# A nanobody against a halobacterial DUF3006 protein

A glutamate on a short helix is the landmark of this site, with the nanobody's CDR1 and CDR2 gathered around it. The target is a DUF3006 domain-containing protein from Halobacteria, possibly just one domain of it.

Target: MSDGTYTATVDRIEEGIAVCLLESEGEVIDERRLDAGELPDDCGEGTVLEIELRNDEVVALTPDRGESERRRERAQSRFDRLSRRPDEER

Starting nanobody: EVQLVESGGGVVQPGGSLRLSCVASRITVSSNLMAWYRQTPGNQRDWLATIFKNGRISYADSVKGRFTVSRDNAKNTVYLQMNSLRPEDTALYYCRDLTYDYWGQGTLVTVSS

The two are predicted to dock like this:
């Protein structure tokens, strides 16, 4: 991977390891495994991070709490729309 | 509400040493990811080093072997020990709390004959 900053999502946390999926242009392009203890307490599965890579190694991570919240809100709105009955009378 | 205050910058001759300090408030430095960056005139901020919660430290290649990061939990302070300074190390040096994405205001280091 080229050096730089990447958007990543915490895909899962298993046995103290956070598996983070690196994204580019809406596509998952790689993954990195991090010590879950290094995440902020509010960064569980489904949250968004900015990860900096140097020489293929994670050297920094910063929560993107705004993007995490935006993604959560979109998922809730979609669920609400799909839960409505098509034949609900006014 | 998180505050980071850098100090220890100054003018030093090539080959000299300086120790920068970053005193934090409203956070505990050992509980957060902390990092040092620098910015030269006309350029972006460059990452220098990160100290992780578990004490692991990563360094940029340009400073590895010359700079050392440490922390003093009793003083809630992160340090950057800079040795073998070169004119190209002249920059504004920043402390950053990566956990809350907060920057200090910086301290100036000038390496000049």
């Amino acid at each position: 991977m080229s050096d730089g900053t990447y958007t990543a999502t915490v895909d899962r946390i298993e046995e103290g390891i956070a598996v983070c999926l690196l994204e580019s242009e809406g596509e998952v392009i790689d993954e990195r495994r991090l010590d879950a203890g290094e995440l902020p307490d509010d960064c569980g599965e489904g949250t968004v991070l900015e990860i900096e890579l140097r020489n293929d190694e994670v050297v920094a991570l910063t929560p993107d709490r705004g993007e995490s919240e935006r993604r959560r809100e979109r998922a809730q709105s979609r669920f609400d729309r799909l839960s409505r009955r098509p034949d609900e009378e006014r | 509400e998180v505050q980071l205050v850098e100090s220890g910058g100054g003018v030093v001759q090539p080959g000299g040493s300086l120790r920068l300090s970053c005193v934090a408030s409203r956070i505990t430095v050992s509980s957060n990811l902390m990092a040092w960056y620098r910015q030269t005139p006309g350029n972006q901020r460059d990452w220098l080093a990160t100290i992780f919660k578990n004490g692991r430290i990563s360094y940029a290649d340009s400073v590895k072997g010359r700079f050392t990061v440490s922390r003093d939990n009793a003083k809630n302070t992160v340090y950057l020990q800079m040795n073998s300074l070169r004119p190209e190390d002249t920059a504004l040096y920043y402390c950053r709390d990566l956990t809350y994405d907060y920057w200090g205001q910086g301290t100036l280091v000038t390496v000049s004959s």

All structures and effects here come from computer prediction, and none has been checked by experiment. Numbering runs sequentially along each chain, with no antibody scheme. Every replacement is in the nanobody, and each round is compared with the parent, the best design so far.

The glutamate is the target's Glu38. Beside it runs a target strand carrying Val59, Ala60, Leu61 and Thr62, followed by a helix bearing Arg65.

## CDR3 and the loops around Glu38

Round 1 changes aspartate 101 to asparagine, at a CDR3 position resting against the target's Thr62. Predicted affinity falls, and the complex has no reliable placement. Shape is nearly conserved, so the lost charge may matter in this parent, though the contacts don't show why.

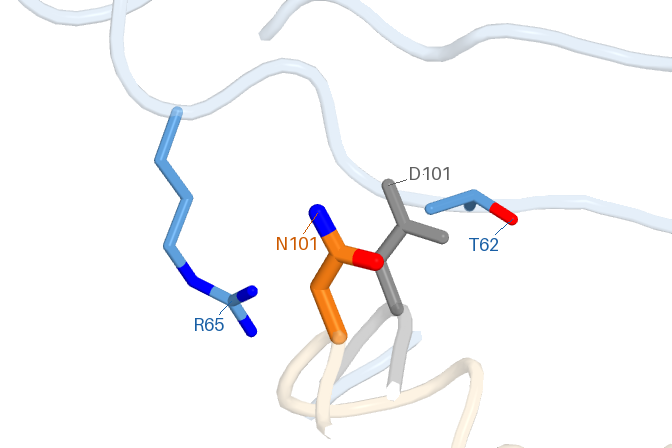
Aspartate 101 to asparagine near the target's Thr62 and Arg65, with the old side chain gray, the new one orange and target residues blue. Only one of the repeated predictions is pictured each time, with dashes for its possible hydrogen bonds; the discussion ignores those that don't recur across predictions.

Round 2 combines leucine 33 to valine, threonine 99 to serine and aspartate 101 to asparagine. Leu33 touches the target's Glu38 and Leu61, while Thr99 meets the target's Pro40 and hydrogen-bonds through its backbone to Arg65. The trio is predicted to weaken binding. No dependable pose emerges, and blame cannot be divided.

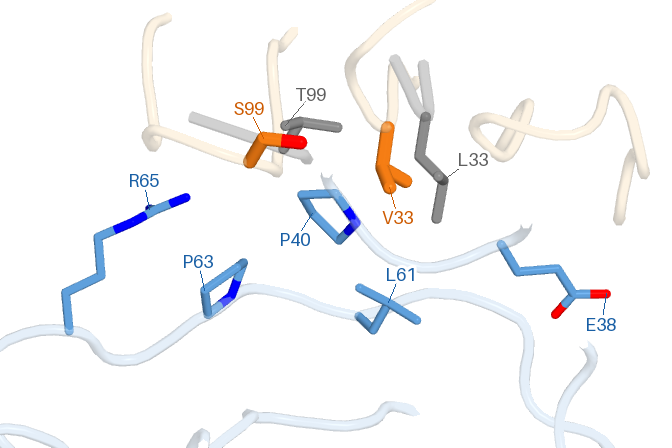
Threonine 99 to serine and leucine 33 to valine, with the target's Glu38, Pro40, Leu61 and Arg65.

Round 3 takes leucine 33 to valine, threonine 99 to serine and asparagine 54 to glycine. Asn54 hydrogen-bonds to the target's Glu38 through both backbone and side chain. This variant comes out behind in the prediction, its docking uncertain. Glycine gives up the amide, but that is only one possible cause.

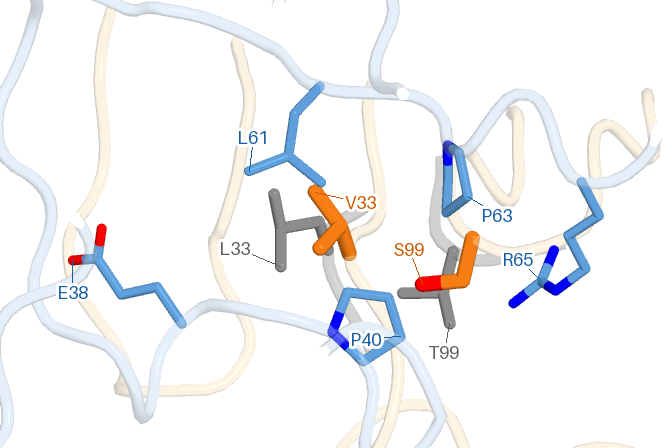
Threonine 99 to serine and leucine 33 to valine, beside the target's Glu38, Pro40 and Leu61.

Round 4 brings threonine 50 to leucine, lysine 53 to arginine and aspartate 101 to isoleucine. Thr50 hydrogen-bonds to the backbone of the target's Val59, and Lys53 to that of its Gly37 and Leu39, also engaging Glu38. The set is predicted to be damaging, with no settled pose. Leucine lacks threonine's hydroxyl, which may contribute.

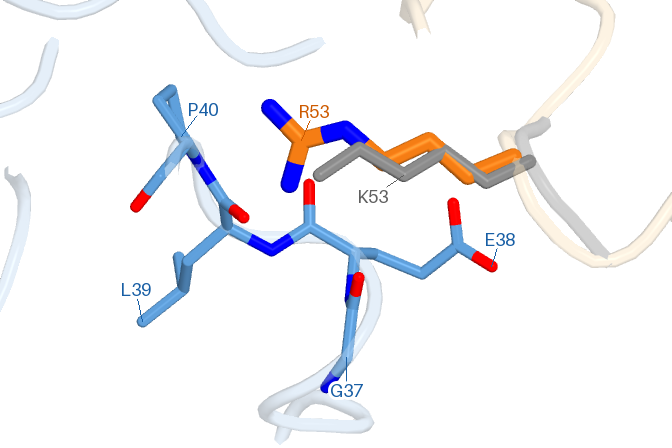
Lysine 53 to arginine, overlaid on the parent's pose by the target's Gly37, Glu38 and Leu39.

Round 5 tests phenylalanine 52 to arginine, where the ring lies against the target's Glu38 and Val59. It is predicted to diminish binding, and the nanobody cannot be placed reliably. A positive charge near glutamate sounds attractive, but arginine probably covers the valine poorly.

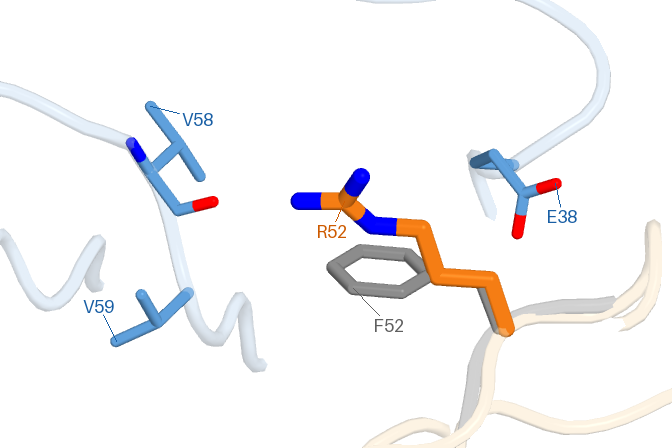
Phenylalanine 52 to arginine, overlaid on the parent's pose by the target's Glu38 and Val59.

Round 6 joins asparagine 32 to valine, leucine 33 to valine and aspartate 101 to asparagine. Asn32 has no steady partner, unlike the other two. Predicted affinity drops and the pose is uncertain. Round 1 makes Asn101 a suspect without clearing either valine.

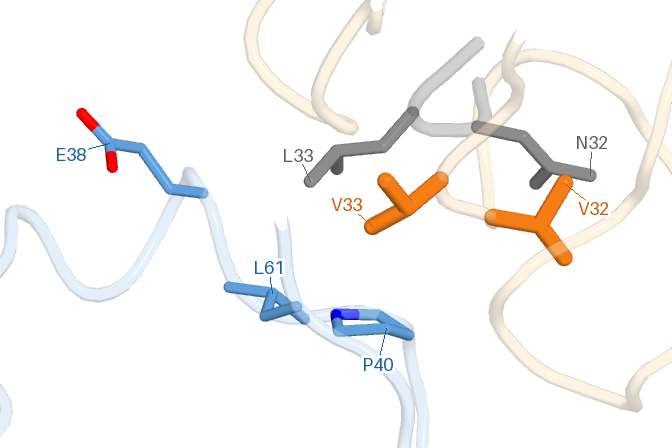
Leucine 33 to valine and asparagine 32 to valine, with the target's Glu38, Pro40 and Leu61.

## Along the Val59 to Thr62 strand

Round 7 changes arginine 96 to methionine, a residue that only grazes the target's Thr62. The replacement is predicted to weaken binding, leaving no trustworthy pose. So faint a contact explains little. Arg96 might instead support CDR3 or offer useful charge to an acidic target.

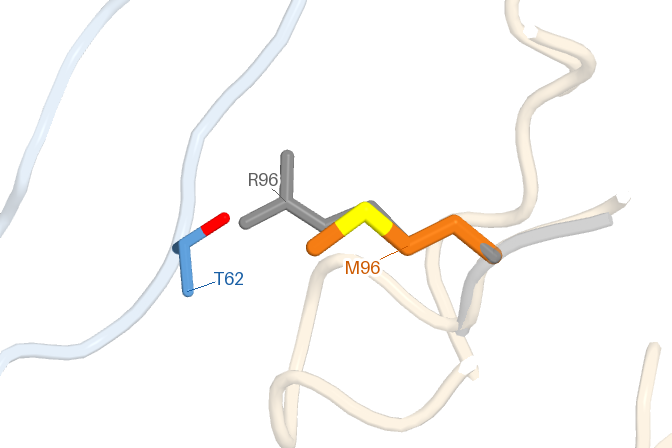
Arginine 96 to methionine, overlaid on the parent's pose by the target's Thr62.

Round 8 makes three replacements: asparagine 54 to histidine, leucine 98 to histidine and aspartate 101 to tyrosine. The old residues meet the target's Glu38, Ala60 and Thr62, respectively. The variant comes out behind in the prediction, without a clear docking position. Three new rings may crowd the interface, but none is tested alone.

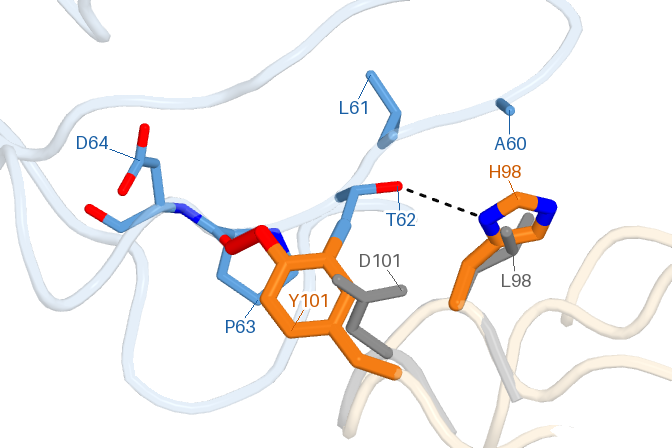
Leucine 98 to histidine and aspartate 101 to tyrosine, along the target's Ala60, Leu61 and Thr62.

Round 9 tries phenylalanine 52 to leucine, again over the target's Glu38 and Val59. Predicted affinity falls, and no convincing pose appears. Leucine is still hydrophobic, which suggests that the ring's size or flat face matters too.

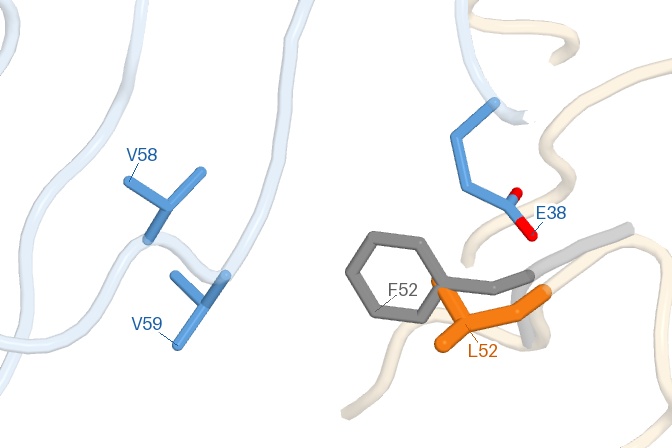
Phenylalanine 52 to leucine, overlaid on the parent's pose by the target's Glu38 and Val59.

Round 10 combines leucine 33 to isoleucine, leucine 98 to lysine and threonine 99 to lysine. The old side chains cover the target's Glu38 and Leu61, Ala60, and Pro40, in that order. The combination is predicted to diminish binding, and its placement is unresolved. Lysines may suit these nonpolar contacts poorly, though the isoleucine could also be responsible.

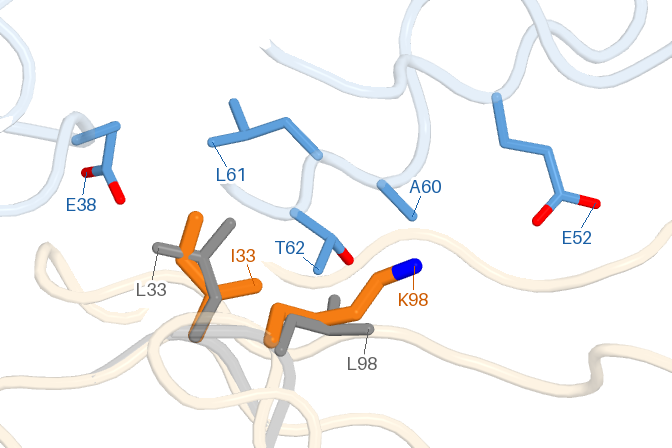
Leucine 98 to lysine and leucine 33 to isoleucine, overlaid on the parent's pose by the target's Glu38, Ala60 and Leu61.

Round 11 takes aspartate 101 to glutamine, beside the target's Thr62. This is predicted to be damaging, with no firm pose. Like asparagine, glutamine removes the charge, and it adds length too, but the contacts identify no cause.

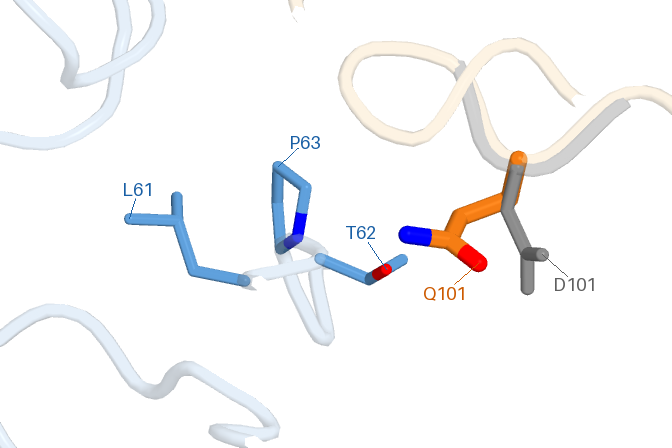
Aspartate 101 to glutamine, overlaid on the parent's pose by the target's Leu61, Thr62 and Pro63.

Round 12 isolates threonine 99 to serine, the position touching the target's Pro40 and bonded to its Arg65. Predicted affinity rises sharply, and this becomes the parent. Ser99 keeps the backbone bond to Arg65, while the Pro40 contact drops away in this model. Shedding a methyl group may let CDR3 settle closer, since the backbone of Leu98 now bonds to the target's Thr62.

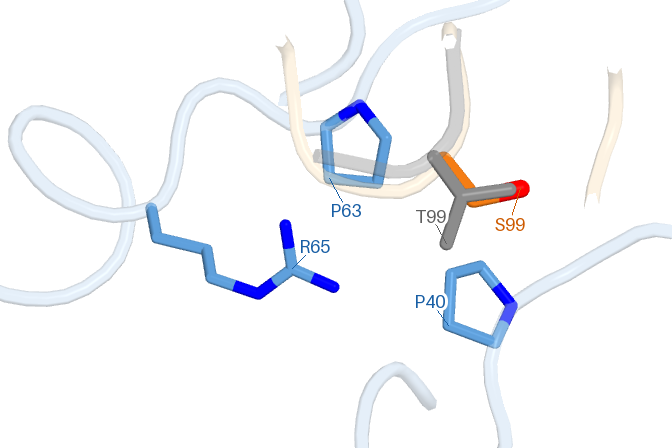
Threonine 99 to serine, with the target's Pro40, Pro63 and Arg65.

Round 13 changes leucine 98 to arginine. Besides that backbone bond, Leu98 rests on the target's Ala60. The replacement is predicted to weaken binding greatly, and the pose becomes unreliable. A long, charged side chain probably fits badly over this small nonpolar spot, consistent with the lysine and histidine variants.

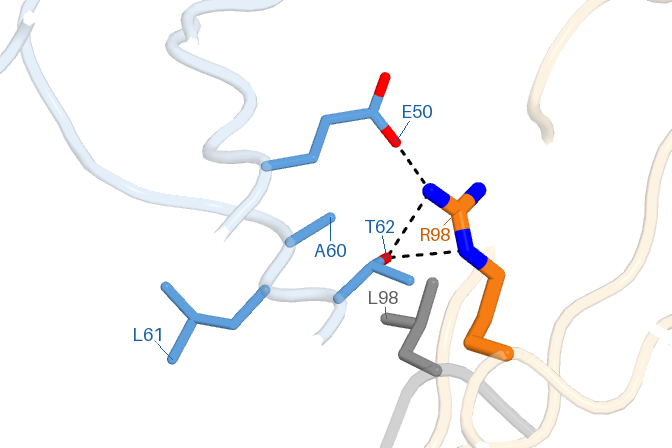
Leucine 98 to arginine, with the target's Glu50, Ala60, Leu61 and Thr62.

## CDR1 at the Glu38 helix

Round 14 tests leucine 33 to valine alone, against the target's Glu38 and Leu61. It comes out far behind in the prediction, with no dependable placement. Branching next to the backbone, shared with isoleucine, may fit poorly here. Val33 could also have masked the benefit of Ser99 in rounds 2 and 3.

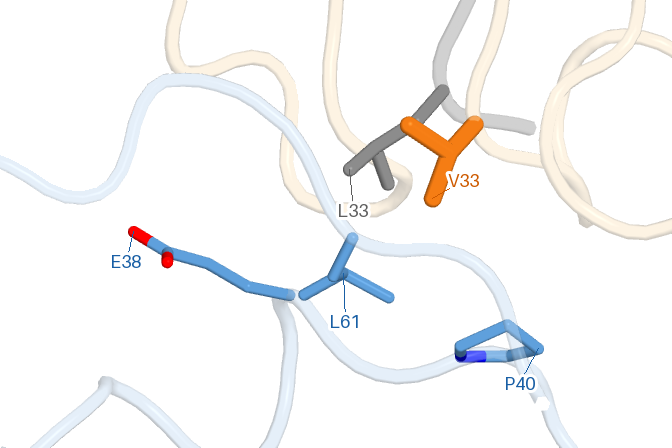
Leucine 33 to valine, with the target's Glu38, Pro40 and Leu61.

Round 15 combines leucine 33 to asparagine, isoleucine 57 to leucine and aspartate 101 to asparagine. Leu33 touches the target's Glu38 and Leu61, Asp101 touches its Thr62, and Ile57 has no steady contact. The set is predicted to strengthen binding, and all three carry forward into the new parent.

Asn33 trades leucine's packing for a hydrogen bond to the backbone of the target's Glu38. Asn101 still meets Thr62, and Leu57 stays clear of the target. Lys53 gains a salt bridge to the target's Asp41, and Asn54 now bonds to its Asp35 and leans on Glu38. The backbones of Lys53, Asn54 and Leu98 lose their bonds to the target. The new polar network plausibly explains the gain, but no single replacement earns the credit, and Asn101 alone was unfavorable in the earlier parent.

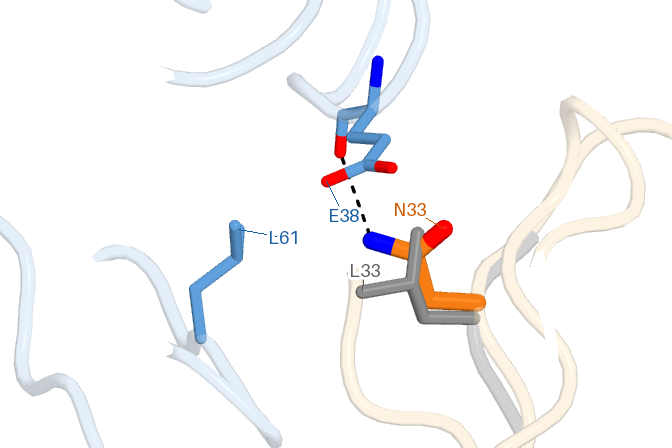
Leucine 33 to asparagine, with the target's Glu38 and Leu61.

Round 16 isolates asparagine 32 to valine, a position without steady target contact. It is predicted to be tolerated, with essentially no change, so the parent stays. Valine finds no partner either. Ser58 and Ser99 lose their contacts with the target's Val59 and Pro40, apparently at little cost.

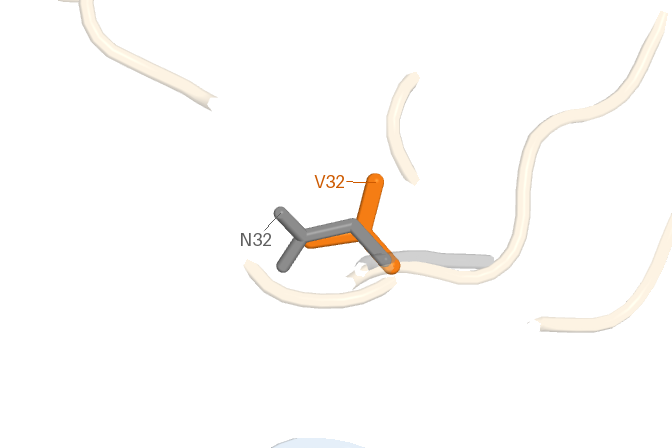
Asparagine 32 to valine, with no target residue close enough to be drawn.

## Over Val59 and Ala60

Round 17 makes threonine 50 to phenylalanine, phenylalanine 52 to tyrosine and serine 58 to aspartate. All three old residues engage the target's Val59, Thr50 through a hydrogen bond. Predicted affinity falls steeply, and no reliable pose remains. The lost hydroxyl at 50, added bulk or extra negative charge could each contribute.

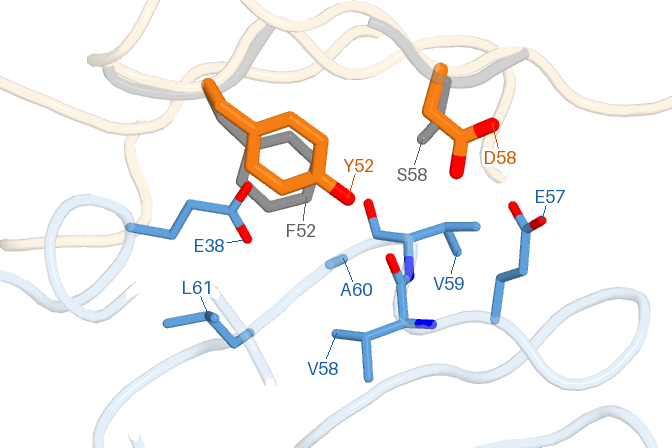
Phenylalanine 52 to tyrosine and serine 58 to aspartate, overlaid on the parent's pose by the target's Glu38, Glu57 and Val59.

Round 18 tries phenylalanine 52 to isoleucine, across the target's Glu38 and Val59. It is predicted to be highly damaging, and the docking is uncertain. As with leucine, an aliphatic side chain seems unable to stand in for the ring.

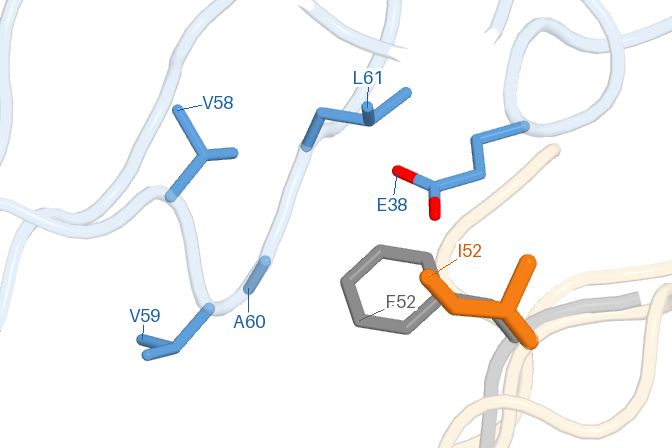
Phenylalanine 52 to isoleucine, overlaid on the parent's pose by the target's Glu38 and Val59.

Round 19 changes leucine 98 to valine, over the target's Ala60. The variant comes out behind in the prediction and is not kept. Yet Val98 touches the target's Ala60, Leu61 and Thr62, with a backbone bond to Thr62. The nanobody's Tyr37 and Arg56 gain contacts with the target's Glu52 and Glu38, while Ser58 loses Val59. These contacts don't explain the decline, so a broader footprint need not mean a better fit.

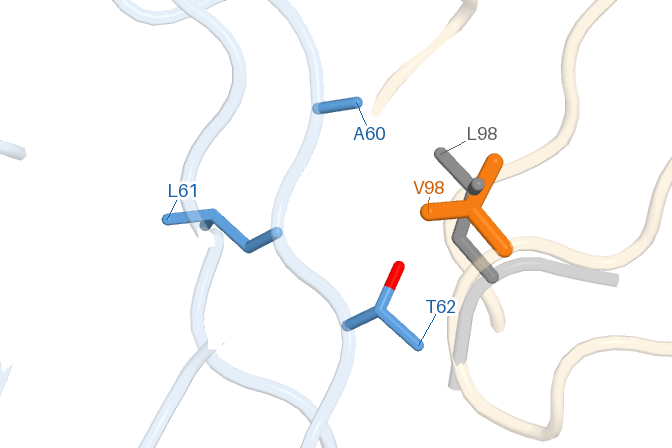
Leucine 98 to valine, with the target's Ala60, Leu61 and Thr62.

## What this target wants

The best design is the round 15 parent, carrying Asn33, Leu57, Ser99 and Asn101. It is predicted to bind far better than the start, with a confidently modelled interface.

Final nanobody: EVQLVESGGGVVQPGGSLRLSCVASRITVSSNNMAWYRQTPGNQRDWLATIFKNGRLSYADSVKGRFTVSRDNAKNTVYLQMNSLRPEDTALYYCRDLSYNYWGQGTLVTVSS

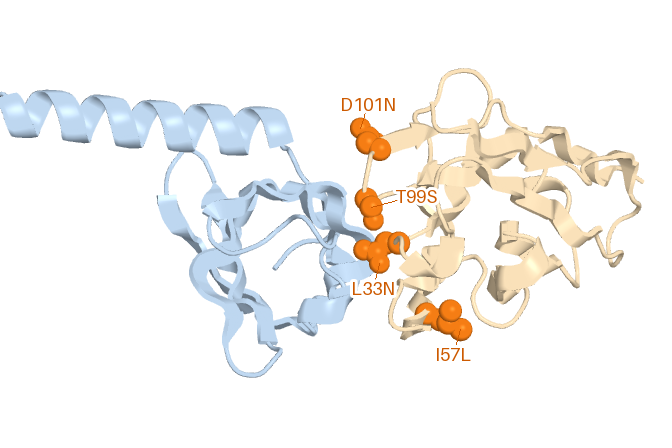
The whole final complex, with the target pale blue, the nanobody pale orange and side chains that differ from the start as orange spheres.

Around the target's Glu38, the predictions favor hydrogen-bond donors and positive charge. The nanobody's Asn33 and Asn54 bond to that residue, Arg56 forms a salt bridge with it, and Lys53 reaches the target's Asp41.

At the target's Val59, they favor keeping the Phe52 ring and the Thr50 hydroxyl, with the framework's Trp47 alongside. Only Phe52 is tested alone, and arginine, leucine and isoleucine are all predicted to weaken binding there.

In CDR3, the predictions favor Arg96, leucine at 98 over the target's Ala60, and a small serine at 99 by its Pro40 and Arg65. Asparagine at 101 has support only in combination. They argue against valine at 33 or 98, arginine at 98, and assuming that a replacement behaves the same way in every parent.